How can a small helical protein hold on to a surface made largely of loops, where aromatic and aliphatic side chains lie among acids, hydroxyls and exposed backbone? Covering the greasy groups is favorable, but each polar group that loses its water needs a new partner. This site on the ribosome maturation factor RimP, from Duncaniella, poses that problem.

The target sequence is: MIEREKIAGLVERAIESTDAYVVDVTVSEDNDIVVELDSATGVDLDFCSEVNRLLNEALDRDVEDYSLEVGTASLSAPFKVRRQYEKHIGDDVDVLTCDGRKLKGRLTSVSEDGSEFTIEVTRKVKLAGEKRPRQVAEPLTLAVADCRQVAYHFDF

The starting minibinder, 89 residues long, is: GIPELEEEAEKLLKELYALVEQIRDPEDKEEFMQKYEKASQDFEDIKSHDPGGNPALRMEKEYLLEKLIKKQKEIKKELEEYLIKQANQ

Backbone model:
Amino acid sequence: MIEREKIAGLVERAIESTDAYVVDVTVSEDNDIVVELDSATGVDLDFCSEVNRLLNEALDRDVEDYSLEVGTASLSAPFKVRRQYEKHIGDDVDVLTCDGRKLKGRLTSVSEDGSEFTIEVTRKVKLAGEKRPRQVAEPLTLAVADCRQVAYHFDF
Amino acid sequence: GIPELEEEAEKLLKELYALVEQIRDPEDKEEFMQKYEKASQDFEDIKSHDPGGNPALRMEKEYLLEKLIKKQKEIKKELEEYLIKQANQ
């Protein structure tokens, strides 16, 4: 069985000169290897193919069989790493908490260790005598461990 | 394909901004400006991802662009109806 940490180390070396980062590395009991990458500017096909090539050179099929996929994270996938939160500061996100609450807000910060993040939740408040509601934004800080999913919010 | 969809979405965003700029009432203008800004944010997020040669990621990006364009057209219709009423004041 190929160790996930070996794959992660090889990937980190392969991308160290780029703005790319590892979103996830999985290795199944059958040595099915999946590497997900992302970056602030996007990860193109030639780069993923180069990482694929370097990993195949470092791995020896004569010792162990494996399959390998290297690609980008899905546009709608939940965040897995702190760098994804950093990338989306300023953007609207959807949050599903472990106790089932669904929240939407603008991501304003993520803690240095990646354990917490803050969203601004906007609601409309209409005071008596006013013709239109006011928008009030309130900060809400959440622990990543208390959330099942945090993902970019598309408004459609 | 993706380049044509991105071109259409960008064109619609320019049209939306031009329409919002015609609104006289500052509160109504701010409300529509927020709709424009969110559509722009969604476009920039989608545009920033490169699916490469991965068919599933390409299909996802095309799907999201199509949904965005539909939303942009809905906002455009709302703006056009609003401006017609404004012109009749």

All structures and outcomes here are computed predictions, and none has been tested by experiment. Each step mutates the template, meaning the best binder so far.

## Step 1: Q41N

Q41, on the binder's second helix, hydrogen bonds to the backbone of target G90 and D92 and rests against D91 and Y152. What happens when Q41N shortens it by a carbon?

The mutation is predicted to be neutral, and the template stays. N41 hydrogen bonds to target D91 and Y152, while binder K38 loses its salt bridge to target D92. The new bonds may offset the lost ones.

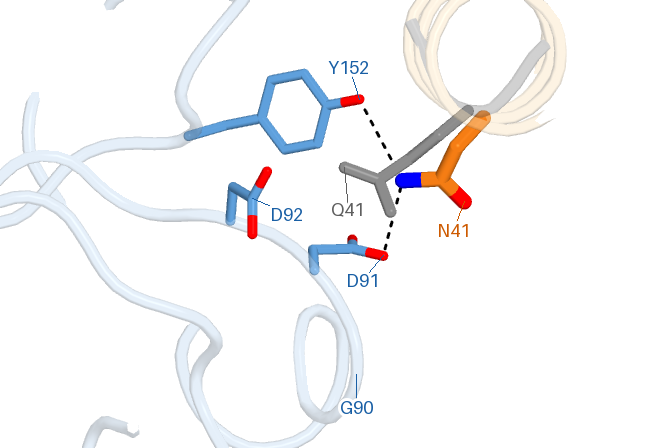
Q41N beside target G90, D91, D92 and Y152, with the old side chain gray, the new one orange and target residues blue. Here and below, any dashes link polar atoms that lie close in one sampled model; the text counts only contacts that most of the models share.

## Step 2: K38H and D42I

On helix 2, K38 pairs with target D92, touches D155 and bonds to the H153 backbone. Binder D42 hydrogen bonds to target Y152 and the D155 backbone, and lies against F154 and F156. Can K38H and D42I take over?

The variant is expected to be a far weaker binder and is dropped. Neither new residue keeps a steady contact, and the binder sits differently on the target. Losing both sets of polar bonds probably unseats it, though the blame cannot be divided.

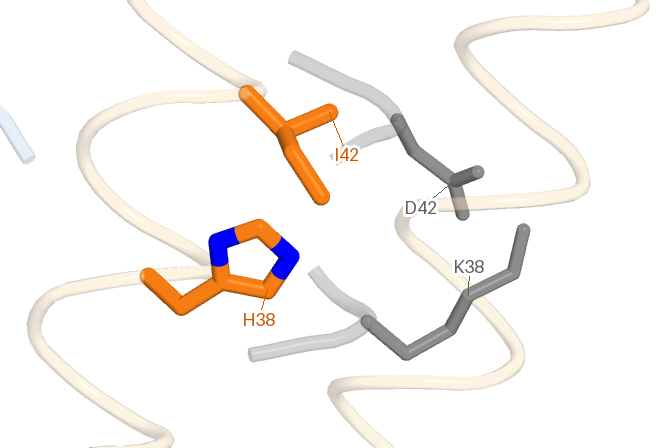
K38H and D42I, with the old binder laid onto the new pose and no target residue near enough to draw.

## Step 3: D42A

What if D42A alone removes the carboxylate that links helix 2 to target Y152 and the D155 backbone?

This is predicted to be strongly deleterious. A42 only grazes target Y152, and its binder neighbors K38 and Q41 lose contacts too. The aspartate, which is retained, appears to hold this stretch of helix against the target's C-terminal segment.

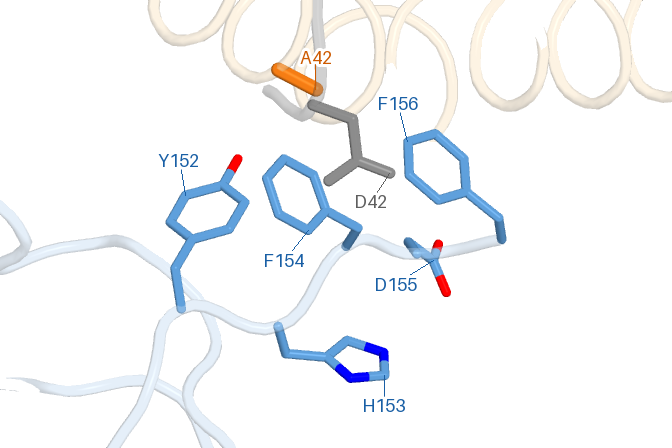
D42A with target residues Y152 through F156.

## Step 4: Q41Y

Q41 reaches the backbone of target G90 and D92 and lies beside Y152. How does an aromatic ring, Q41Y, fare there?

By the score it is inferior, so glutamine stays. Y41 leans on target Y152 but makes neither backbone bond, and the salt bridge from binder K38 disappears. Since asparagine loses that bridge without penalty, the likelier cost is the ring's bulk or its lack of replacement hydrogen bonds.

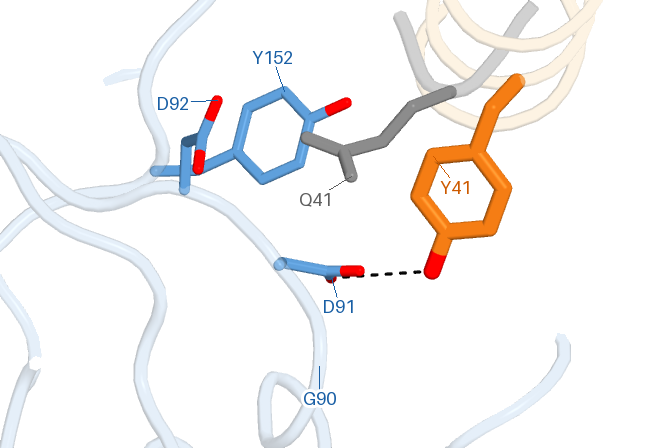
Q41Y with target G90, D91, D92 and Y152.

## Step 5: E60A

E60, on helix 3, hydrogen bonds to target S74 and S76 and to the backbone of L75 and S76. What follows when E60A trims it to a methyl group?

A much weaker binder is expected, and the mutation is discarded. The binder can no longer be placed reliably, so there are no new contacts to read. A carboxylate can accept bonds from hydroxyls and backbone amides at once, which plausibly fastens the helix to this loop.

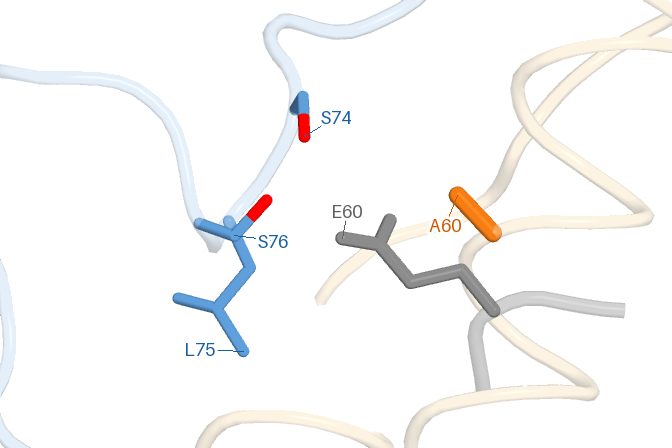
E60A with target S74, L75 and S76.

## Step 6: D25Y and E60D

D25 sits in a binder loop with no lasting target contact, while E60 grips target S74 through S76. What comes of combining D25Y with E60D, a shorter acid?

The pair is far inferior by the score and is set aside. Y25 finds no partner, and D60 only brushes target S74. The same charge seems insufficient without glutamate's reach, although a cost from D25Y cannot be excluded.

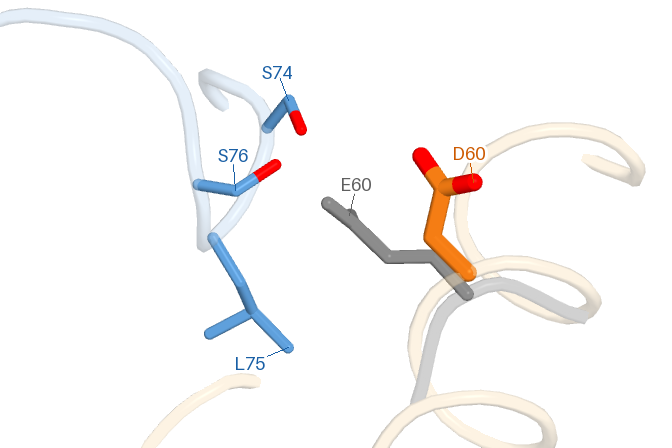
E60D beside target S74, L75 and S76.

## Step 7: E27Q and S48Q

At opposite ends of helix 2, E27 skims target K131 and R132, and binder S48 skims target G42 and K87. Do E27Q and S48Q make a difference?

Together they are predicted to be neutral, and neither is kept. Q27 rests against target R132, while binder Q48 has no regular partner. Both positions probably lie too near the rim for these swaps to matter.

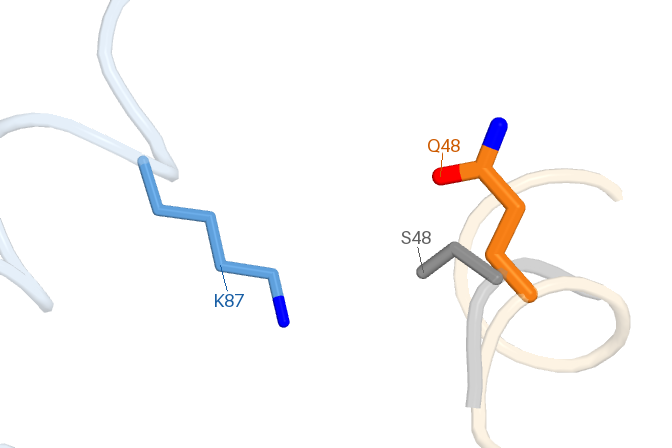
S48Q with target K87.

## Step 8: K38I and I46S

K38 contacts target D92, H153 and D155, and I46, two turns along the binder helix, touches target F154. How does the binder respond to K38I with I46S?

The variant is expected to bind far more weakly and is rejected. No dependable placement emerges. Serine would give up nonpolar contact with target F154, and isoleucine cannot make lysine's polar bonds, so either mutation could be responsible.

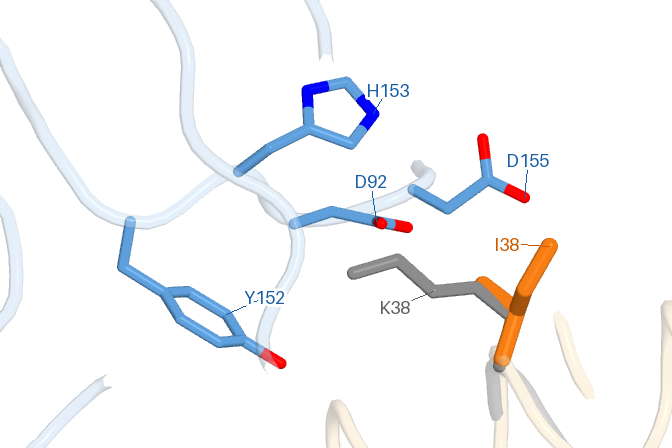
K38I, with the variant laid onto the earlier design's pose, beside target D92, Y152, H153 and D155.

## Step 9: K61R

K61, on helix 3, makes glancing contact with target L75. Does K61R, with its broader charged group, change anything?

The score is about level, so lysine remains. R61 has no steady target contact, which suggests that either base will serve. Elsewhere, new hydrogen bonds to target K87 and H88 accompany a lost contact with F156.

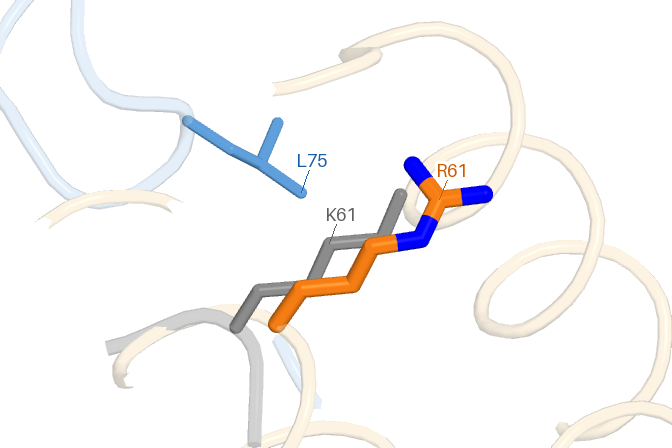
K61R with target L75.

## Step 10: L68M

L68 is among the helix 3 residues lying against target F156. What does the more flexible side chain of L68M do?

Its predicted effect is neutral, and leucine is retained. M68 meets the same ring, which binder I46 now also touches. The position seems to accept either medium-sized hydrophobic residue.

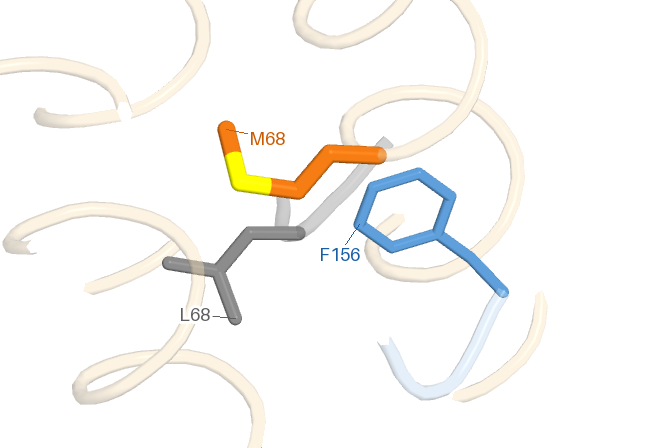
L68M with target F156.

## Step 11: Q34L and E60N

Q34, on helix 2, hydrogen bonds to target Q135, and binder E60 engages target S74 through S76. What is the result of Q34L with E60N?

The combination is predicted to be highly deleterious and goes no further. L34 loses its partner, and N60 scarcely reaches target S74 and S76. The effects are not separated, but every variant lacking E60 has fallen sharply, which points to that position.

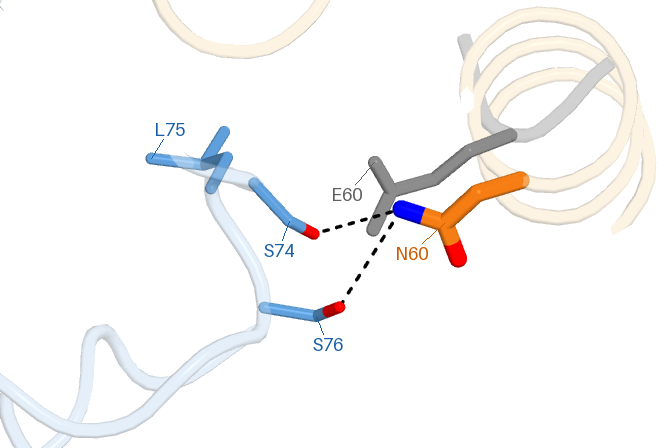
E60N with target S74, L75 and S76.

## Step 12: D28A and K38Q

D28, early in helix 2, lightly touches target R132, while binder K38 forms its salt bridge with target D92. What if D28A and K38Q remove both charges?

A weaker binder is expected, leaving the template unchanged. A28 makes no steady contact, and Q38 keeps only the contact with target D155. Lost electrostatic attraction at either position could account for the decline.

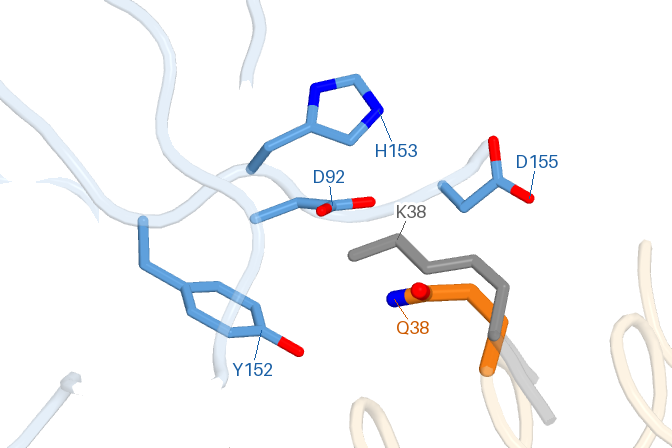
K38Q with target D92, Y152, H153 and D155.

## Step 13: D45Y

D45, on helix 2, lies against target Y152 and close to D91. How does D45Y compare?

It is superior by the score and becomes the template. Y45 nestles among target L75, H88, Y152 and F154 and hydrogen bonds to the L75 backbone. The gain probably comes from filling a largely nonpolar hollow while removing repulsion between two acids. It comes even though binder K38 loses its salt bridge and Q41 some of its packing.

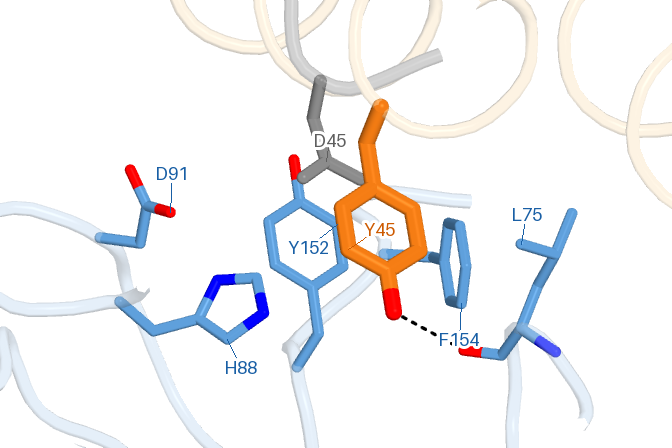
D45Y with target L75, H88, D91, Y152 and F154.

## Step 14: K38L and S48A

In this template, K38 touches target H153 and D155 and bonds to the H153 backbone. Binder S48 grazes target T41, G42 and V43. Where do K38L and S48A lead?

The variant is expected to be a stronger binder, and both mutations carry forward. L38 rests on target D155, binder A48 has no steady contact, and binder H49 gains a bond to the target's A73 backbone. These contacts do not clearly explain the gain. Leucine and alanine both favor helices, and with the salt bridge already gone, lysine may have been easier to spare.

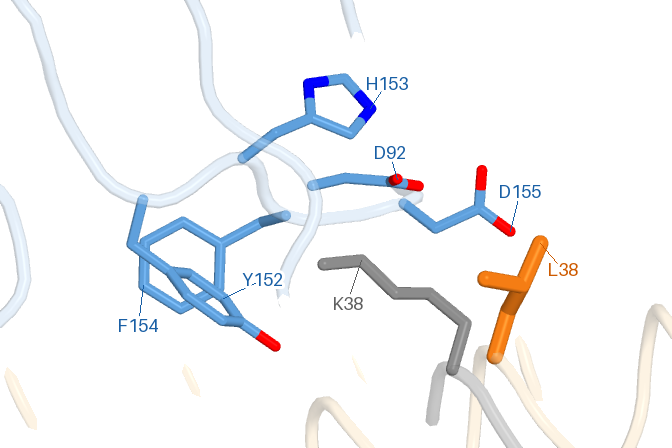
K38L with target D92 and Y152 through D155.

## Step 15: Q41N and D42F

Q41 now hydrogen bonds to target D91, and binder D42 still bonds to target Y152 and the D155 backbone. What happens with Q41N and D42F, which sets a ring beside the target's aromatics?

By the score the pair is far inferior, and it is not adopted. F42 touches target Y152, F154 and F156 but lacks aspartate's hydrogen bonds, while binder N41 hardly meets the target. Since Q41N alone is neutral on the earlier template, losing D42 is the likelier cause.

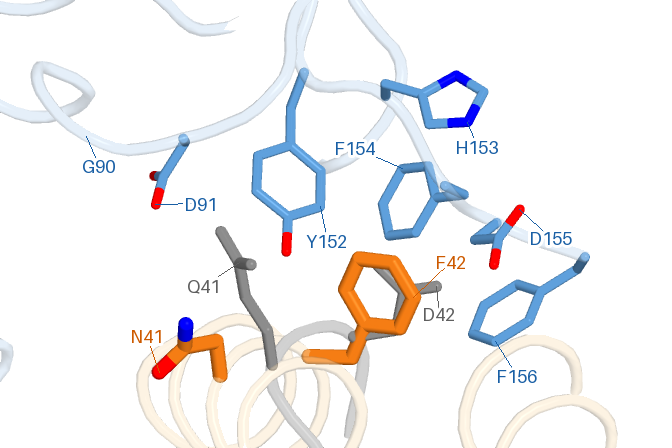
Q41N and D42F with target G90, D91 and Y152 through F156.

## Step 16: Q34E

Q34 now has only faint contact with target Q135. Does Q34E, an acid of similar shape, shift the balance?

The prediction is neutral, so glutamine stays. E34 hydrogen bonds to target Q135, but such a bond may be worth little more than the bonds to water it replaces.

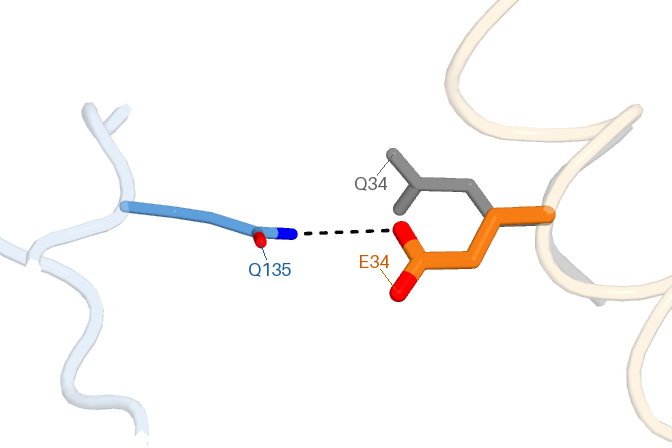
Q34E with target Q135.

## Step 17: Q41E and G52L

Q41 bonds to target D91, and G52, in the binder loop after helix 2, just brushes target L45. What do Q41E and G52L bring?

They are predicted to be beneficial, and both enter the template. E41 forms a salt bridge with target R106, while binder L52 covers target D44, L45, C48, G71 and T72. The charge pair and the newly buried surface could each contribute, and neither is tested alone.

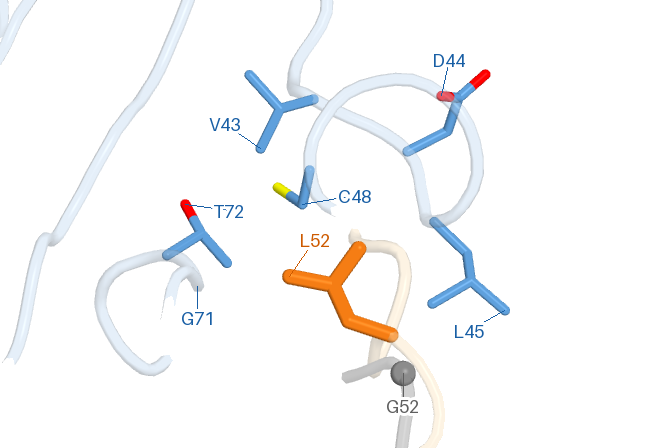
G52L with target V43, D44, L45, C48, G71 and T72.

## What the target asks of a binder

The best design of the series carries K38L, Q41E, D45Y, S48A and G52L, and is expected to be a far stronger binder than the start.

Its sequence is: GIPELEEEAEKLLKELYALVEQIRDPEDKEEFMQKYELASEDFEYIKAHDPLGNPALRMEKEYLLEKLIKKQKEIKKELEEYLIKQANQ

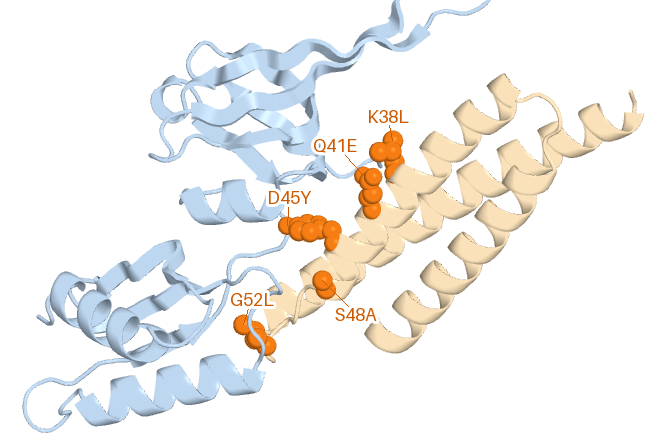
The whole final complex, with the target pale blue, the binder pale orange and the side chains that differ from the start as orange spheres.

The predictions favor two precisely placed binder acids: D42, bonding to target Y152 and the D155 backbone, and E60, long enough to engage target S74 through S76. Nearby they favor a tyrosine at binder position 45, fitted among target L75, H88, Y152 and F154. The binder's hydrophobic I46, L64 and L68 complete this core, with methionine tolerated at 68.

Around the core, the favored mutations come as pairs: leucine at 38 with alanine at 48, and glutamate at 41, facing target R106, with leucine at 52. The polar swaps tried at binder positions 27, 34 and 61 change little.

The predictions argue against shortening E60, trading D42 for a nonpolar residue, placing tyrosine at 41, or leaving an acid at 45 beside target D91. Added hydrophobic contact appears to pay only while the polar anchors stay in place.